# A minibinder for the lipoprotein carrier LolA

The target was the outer membrane lipoprotein carrier protein LolA from a Verrucomicrobiota bacterium: MKRFFLFVSWGVMGWAFFSPFAAAGATLPPACQKAFRRALDADAAWRMSRMLPGATHPLVSTGLVSCARFRGIIWDVRAPFASTITMTTNALVFADEEGMRIKDFVDWPYYAEIRDRTDAFAAGDMSAFDGLFDWQSRSIGTNGWVLTLTPAFSQIRSLFTKLVVSGAAEITNVTWHTARQGTILLEFAELGQGTHRLWERTSK

The starting design was a 76-residue minibinder: MSDSFFDYFYSKFGIFFDFVPIEDIIEAYKELRDDGKLSPSIEAFLVFLLIVSYVRNGHDISDESRKFYEDLEKKL

Predicted structure:
Amino acid sequence: MKRFFLFVSWGVMGWAFFSPFAAAGATLPPACQKAFRRALDADAAWRMSRMLPGATHPLVSTGLVSCARFRGIIWDVRAPFASTITMTTNALVFADEEGMRIKDFVDWPYYAEIRDRTDAFAAGDMSAFDGLFDWQSRSIGTNGWVLTLTPAFSQIRSLFTKLVVSGAAEITNVTWHTARQGTILLEFAELGQGTHRLWERTSK
Amino acid sequence: MSDSFFDYFYSKFGIFFDFVPIEDIIEAYKELRDDGKLSPSIEAFLVFLLIVSYVRNGHDISDESRKFYEDLEKKL
Repeated sequence: MKRFFLFVSWGVMGWAFFSPFAAAGATLPPACQKAFRRALDADAAWRMSRMLPGATHPLVSTGLVSCARFRGIIWDVRAPFASTITMTTNALVFADEEGMRIKDFVDWPYYAEIRDRTDAFAAGDMSAFDGLFDWQSRSIGTNGWVLTLTPAFSQIRSLFTKLVVSGAAEITNVTWHTARQGTILLEFAELGQGTHRLWERTSK
Repeated sequence: MSDSFFDYFYSKFGIFFDFVPIEDIIEAYKELRDDGKLSPSIEAFLVFLLIVSYVRNGHDISDESRKFYEDLEKKL
């Protein structure tokens, strides 16, 4: 079975990528920080639209995501083809109708570096993540916000040129501008806090 | 604590690059290495993208890209 549609289905790109990067001389809007903190322990429905270069129609995928703060995250792809991605403290698990593949991170030599940057971010030290992206943020109205990330190096810009994240109390939109793979739009609709529905399913 | 937040962080991060061909990630890695700009944080970022792409793409990865990743993983 070909995995072409699985590539498209798994392109949920903006949310986690935003968190590791420091602000140069600006602070994130408080609503933006709140929305990211809220998402650490939330269930959401998502819809992804990808307009490949030269295509006349977008590739659309849909699914659910369940974030359990102390366990990890499950991305449940419902359409066009069913699959799941489960990420825990020490493993990436990909499963579809063809089977399961697992990558174990326990002995990965960069784990300490990633942990230290994550700990600095959790303490509110955004500068711990500089060197990868320049970023700008702005408030829109009372609770709205936009965050724009631009890669700092041309070599990273060859992968993607810009990431735009927006929302209000929640993250609602992510737009990923790739260098050669078109534009990807991801839309979220939160379903609940602390429900962890996909995690209940995997506990059986 | 930091382990749970770390999992959340990198689980979301890695998924978001499945539309970038593994060959492009390898090229960015090599160019930054050769320019002397491959800091630990940039290397950690690119290696994580390579891991995700390797796991998700499985048999669709060229022999060249597979060998590069596997050789890199042994050095780490």

The site was largely hydrophobic, with target strands bearing Ile73, Trp75 and Trp176, and target helices bearing Ile114, Arg117 and Ile156. The binder's first helix lay across the strands, its second near target Gln155, and its third along target Trp108, Tyr110 and Leu132. All structures and binding outcomes here were computed, and none was measured. Each variant was compared with the baseline, the best design up to that point.

## Helix 1 and the target's strands

S11G/G58A ranked better and became the baseline. Binder Ser11 had rested against target Met87, which glycine only grazed, while Ala58 gained a contact with target Arg101. The pose shifted, bringing binder Lys12 against target Trp75 and Phe188. Removing a side chain may have let the helix settle differently, but neither substitution was tested alone.

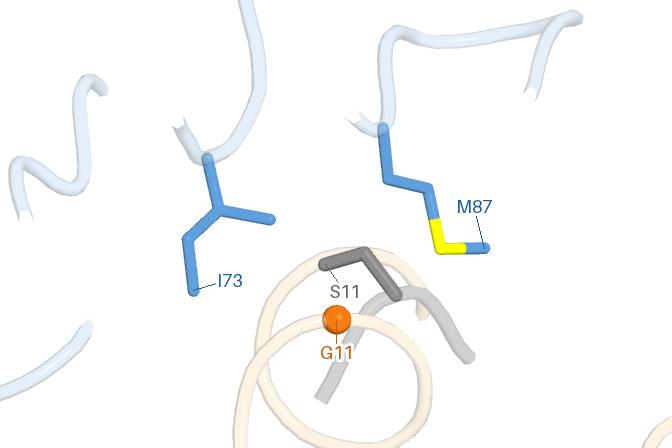
S11G near target Ile73 and Met87, with the old side chain in gray, the new one in orange and target residues in blue. These views use one predicted model apiece and draw its polar contacts as dashes; the text counts only contacts that most of the models share.

K12L was predicted to improve binding and was kept. The lysine had lain among target Ile73, Trp75 and Phe188, a greasy setting for a charge. Leucine kept the Trp75 contact, and the pose moved again, with binder Phe9 reaching target Phe133 and Leu163. The benefit probably came from no longer burying a charge.

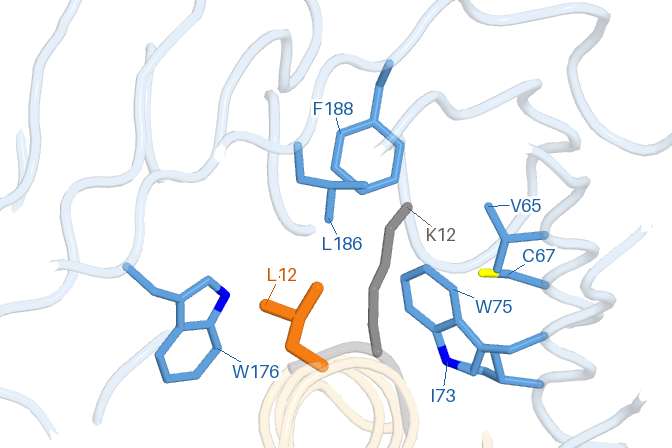
K12L with target Ile73, Trp75, Trp176 and Phe188.

With F16L/A28V/V55L, predicted affinity was about unchanged, so the baseline stayed. Binder Phe16 had touched target Trp46, Met48, Trp75 and Leu186, whereas leucine met Trp176 instead. The binder's Val28 added target Ile156 and Leu159, and its Leu55 traded Phe94 for Leu92 and neighbouring residues. Gains and losses may have cancelled.

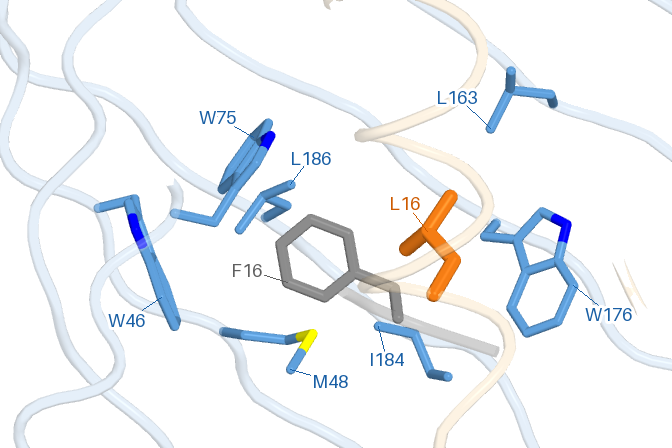
F16L among target Trp46, Met48, Trp75, Trp176 and Leu186.

## Helix 3 and the start of helix 1

I51M ranked about the same and was not kept. Methionine lay against target Lys103 and Phe105 just as isoleucine had, suggesting that either hydrophobic shape suited this spot.

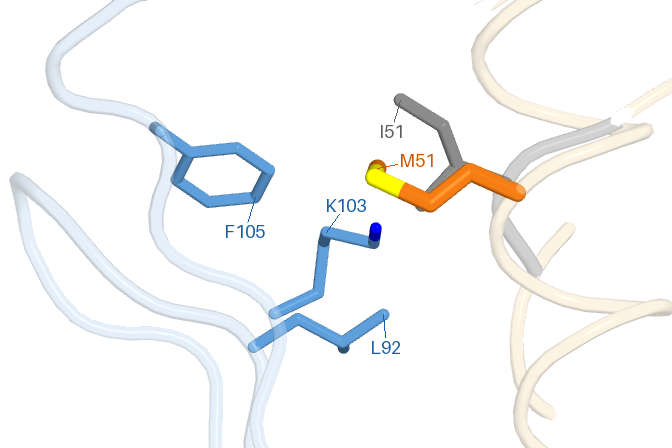
I51M beside target Leu92, Lys103 and Phe105.

D7V also left the ranking essentially level and was set aside. Binder Asp7 had formed a salt bridge with target Arg115. Valine gave this up, kept target Ile73 and Met87, and added Gly72, Thr88 and Thr89, apparently an even exchange.

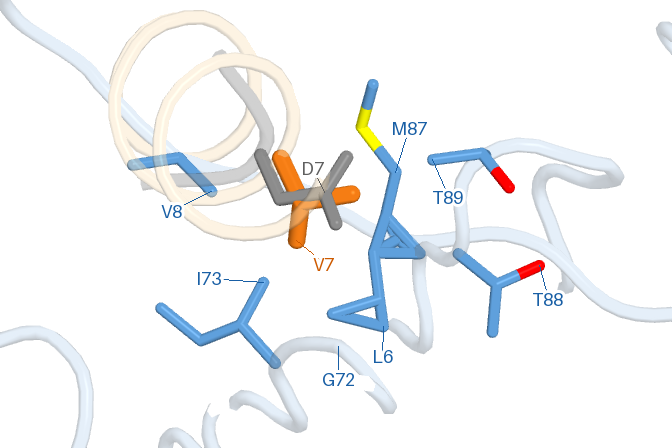
D7V with target Gly72, Ile73, Met87, Thr88 and Thr89.

S41L/V55L/E73L/L76P was superior by the score and became the baseline. Binder Ser41 had hydrogen-bonded to target Arg117, while leucine nestled against Ile114, Arg117 and Leu132. Binder Leu55 kept the backbone hydrogen bond to target Arg101. E73L removed a salt bridge to target Lys103, and L76P lost a contact with target Trp108. The new hydrophobic packing at binder position 41 was a plausible source of the gain, though it was not isolated.

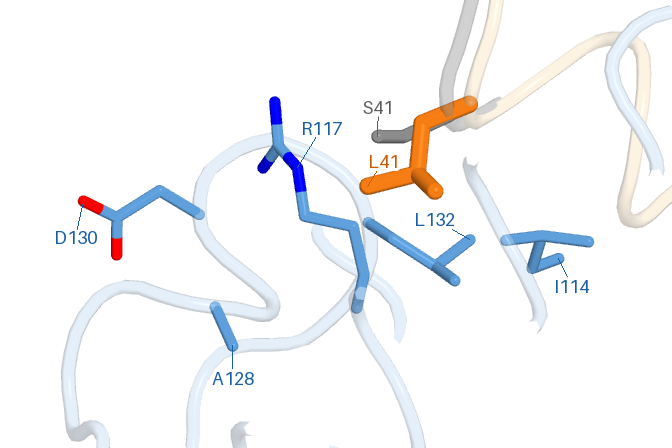
S41L near target Ile114, Arg117 and Leu132.

## The front half of helix 1 and the far side of helix 3

Y8D/F9E ranked far worse and was discarded. Binder Tyr8 had fitted among target Ala39, Cys67, Ile73, Trp75 and Ile171, and binder Phe9 among Thr118, Phe133, Leu149 and Leu163. In the shifted pose, Asp8 had no stable partner and Glu9 paired with target Arg50. Acidic side chains are costly to bury, which probably drove the helix from its seat.

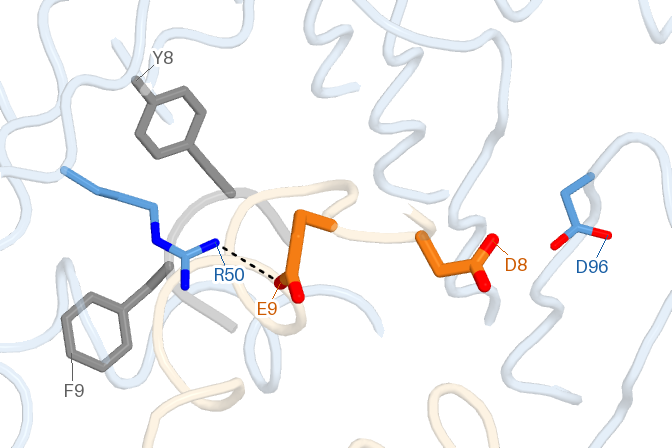
Y8D/F9E with target Arg50 and Asp96, the old binder laid onto the new pose.

Predicted affinity decreased with F5I/L41D, which was dropped. Binder Ile5 still touched target Phe36, but the backbone hydrogen bond to Asp119 was gone. Binder Asp41 made a salt bridge with target Arg117, yet lost Ile114 and Leu132 and sat near the like charge of Glu113. The ion pair seemingly could not offset the other changes.

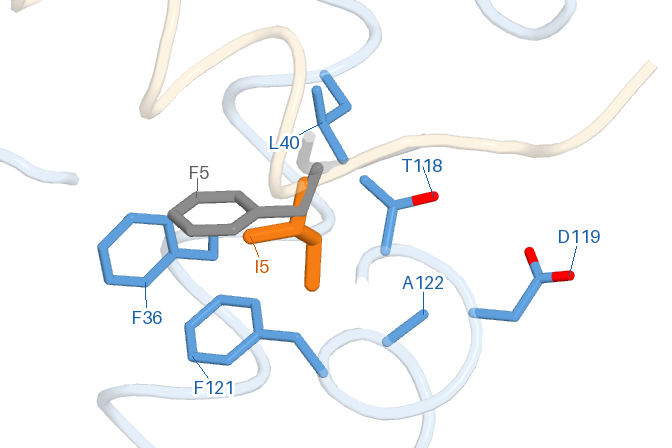
F5I among target Phe36, Leu40, Asp119, Phe121 and Ala122.

D18E/L46Y was expected to be a much weaker binder and was not kept. Binder position 18 made little contact with either acid. Binder Leu46 had touched target Ile156, and tyrosine added Leu159 and a hydrogen bond to the Ile156 backbone. Binder Leu12 and Phe13 lost contacts with target Trp176 and Leu163, respectively, but the contacts did not clearly explain so large a drop.

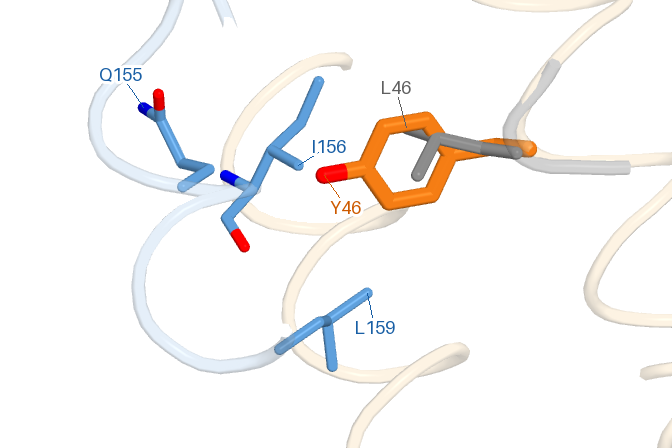
L46Y beside target Gln155, Ile156 and Leu159.

M1K/S2L/G11M/K37Y was inferior by the score, leaving the baseline in place. Binder Lys1 lost target Phe70, which Leu2 picked up while losing a backbone hydrogen bond to target Thr89. Binder Tyr37 touched target Phe153 as lysine had. Where binder Gly11 had skimmed target Trp75, methionine met Phe36, Ala39, Leu40 and Ile171. Its bulk may have disturbed the seating of helix 1, since binder Phe5 lost target Phe36 and Asp119.

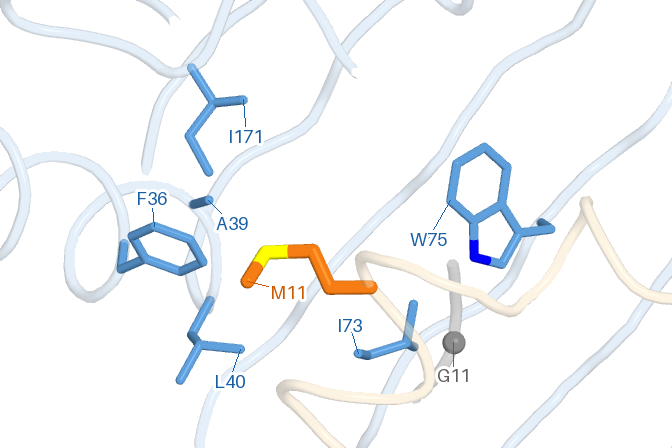
G11M with target Phe36, Ala39, Leu40, Trp75 and Ile171, the old binder laid onto the new pose.

## The central core and its margins

G14M/D24Q/F45V was predicted to impair binding severely and was discarded. Binder Met14 gained target Ile85 and Leu92, while D24Q removed a salt bridge to target Arg180. Binder Phe45 had spanned target Ile114, Leu132, Phe133, Ile156 and Phe160, but valine reached only Ile114 and Leu132. A hollow in the core was a likely cause, though the other substitutions could have contributed.

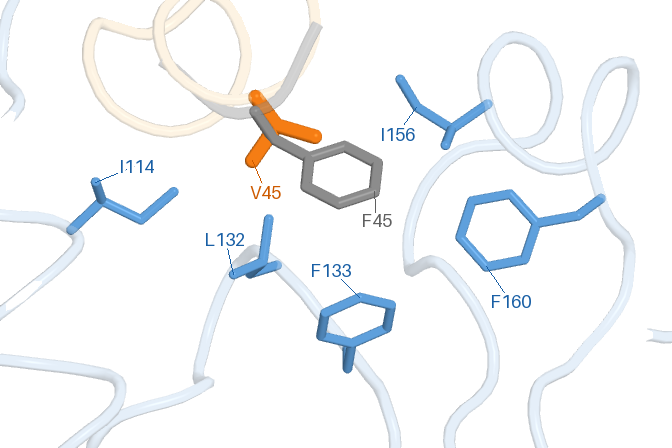
F45V among target Ile114, Leu132, Phe133, Ile156 and Phe160.

D7V/F19D/A44G ranked level with the baseline and was not adopted. Binder Val7 again reached target Thr88 and Thr89. Binder Phe19 had lain on target Trp176, Thr178, Gln181 and Ile184, and aspartate replaced that packing with a salt bridge to Arg50. Binder Gly44 kept a backbone hydrogen bond to target Trp108 but lost packing on Tyr110 and Ile114. The loop position appeared to tolerate a charge that had a partner.

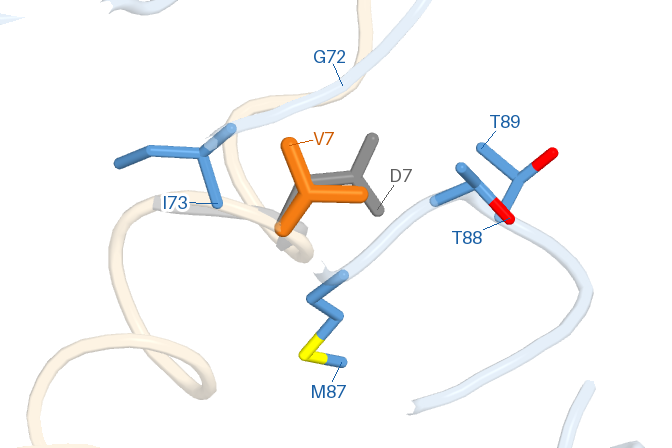
D7V near target Gly72, Ile73, Met87, Thr88 and Thr89.

L46F/V52T made no appreciable difference to predicted affinity, and the baseline stayed. Binder Phe46 added target Leu159 to the Ile156 contact, while binder position 52 went from grazing target Leu92 to having no steady partner. An aromatic ring was thus tolerated at 46, so the D18E/L46Y loss may have involved the hydroxyl or Glu18.

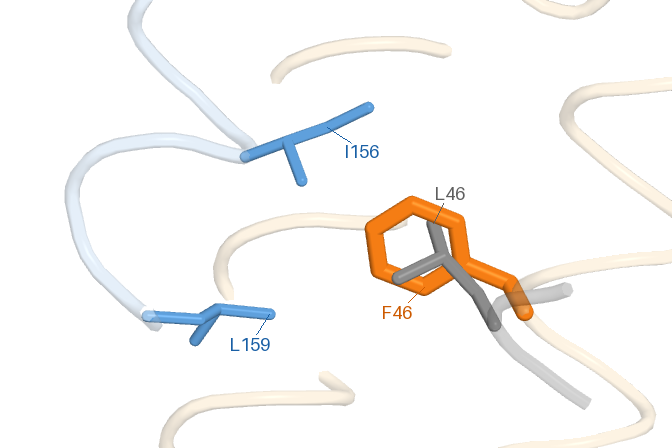
L46F against target Ile156 and Leu159.

L32H/L73K ranked worse and was dropped. Binder Leu32 had covered target Phe153, Gln155 and Ile156, whereas the more polar histidine kept only Gln155. Binder position 73 scarcely met the target before or after, although lysine put a positive charge near target Lys103. The lost hydrophobic cover seemed the likelier cause.

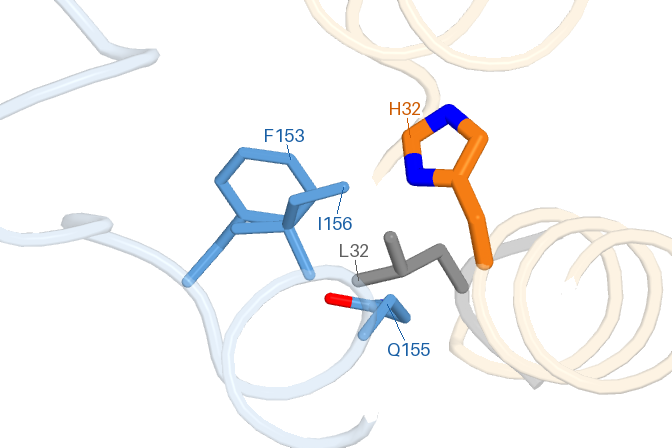
L32H with target Phe153, Gln155 and Ile156.

Y8D/I51Y was far inferior by the score and was discarded. Binder Asp8 only brushed the pocket that tyrosine had filled, and binder Tyr51 kept target Lys103 but lost Trp108. Both variants containing Y8D fell steeply, which pointed to Tyr8 as an anchor, although it was never changed alone.

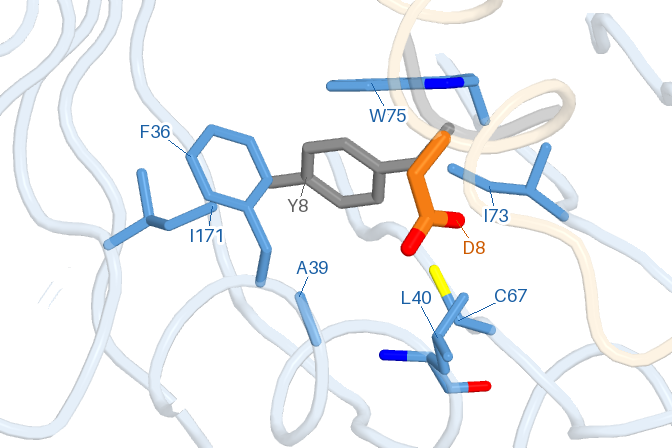
Y8D among target Ala39, Cys67, Ile73, Trp75 and Ile171.

## The start of helix 3, and helix 4

Predicted affinity increased with I42V/E43R/A44G, which became the baseline. Binder Val42 kept target Leu132 and Phe153 but lost Ile156, and Gly44 only skimmed Trp108, Tyr110 and Ile114. Binder Glu43 had rested on target Tyr110, and arginine added a hydrogen bond there. Binder Pro40 gained target Glu113, so the smaller side chains may have let this helical turn reseat. A44G had appeared in a neutral variant, and no single substitution could be credited.

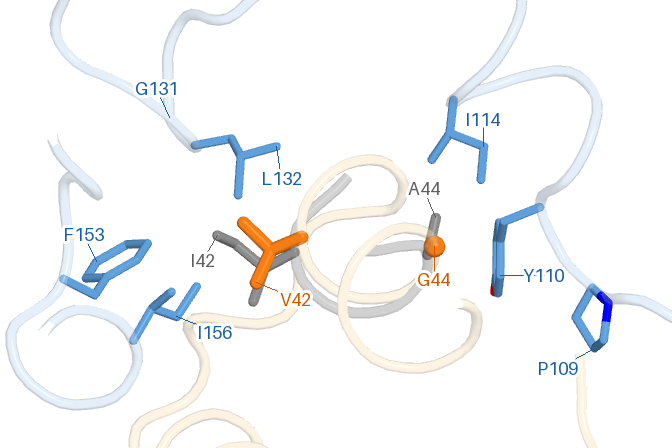
I42V/A44G with target Tyr110, Ile114, Leu132, Phe153 and Ile156.

L73Y ranked about the same and was not kept. Binder Leu73 had hardly reached target Lys103, while tyrosine packed against it and formed a hydrogen bond. Such a peripheral bond may have gained little over hydration.

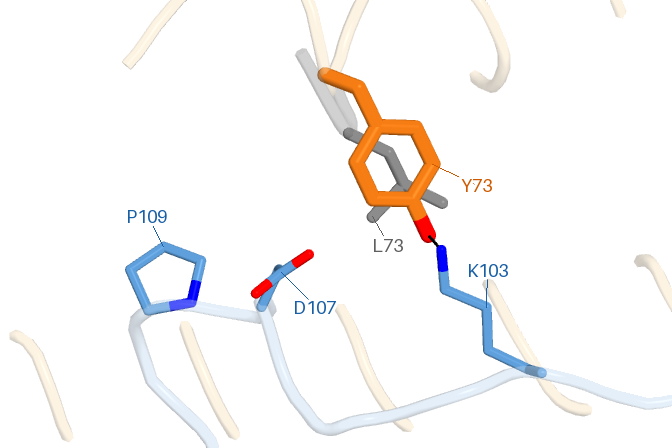
L73Y near target Lys103, Asp107 and Pro109.

## The whole interface

The best design carried S11G/K12L/S41L/I42V/E43R/A44G/V55L/G58A/E73L/L76P and ranked far better than the start, with a confidently predicted interface: MSDSFFDYFYGLFGIFFDFVPIEDIIEAYKELRDDGKLSPLVRGFLVFLLIVSYLRNAHDISDESRKFYEDLLKKP

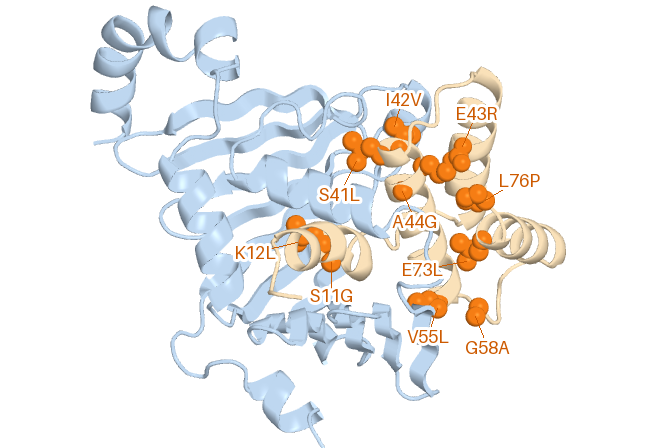
The final complex, with the target in pale blue, the binder in pale orange and side chains differing from the start as orange spheres.

The predictions favored a hydrophobic helix 1, with binder Tyr8 in the pocket by target Ile73 and Trp75, and Phe9 against target Phe133 and Leu163. Leucine over lysine at binder position 12 was the only gain traced to a single substitution. Glycine was present at 11 in the improved designs.

Combined substitutions suggested that the binder also needed a large aromatic at 45, leucine at 41 against target Ile114 and Leu132, and leucine at 32 over target Phe153 and Ile156. Val42, Arg43 and Gly44 were favored as a set. Binder positions 7, 19, 51 and 73 accepted some alternatives without a predicted gain.

The predictions argued against charges at binder positions 8, 9, 12 and 41, a smaller side chain at 45, and, less certainly, bulk at 11 or tyrosine at 46. No variant that traded hydrophobic packing for a new salt bridge ranked better.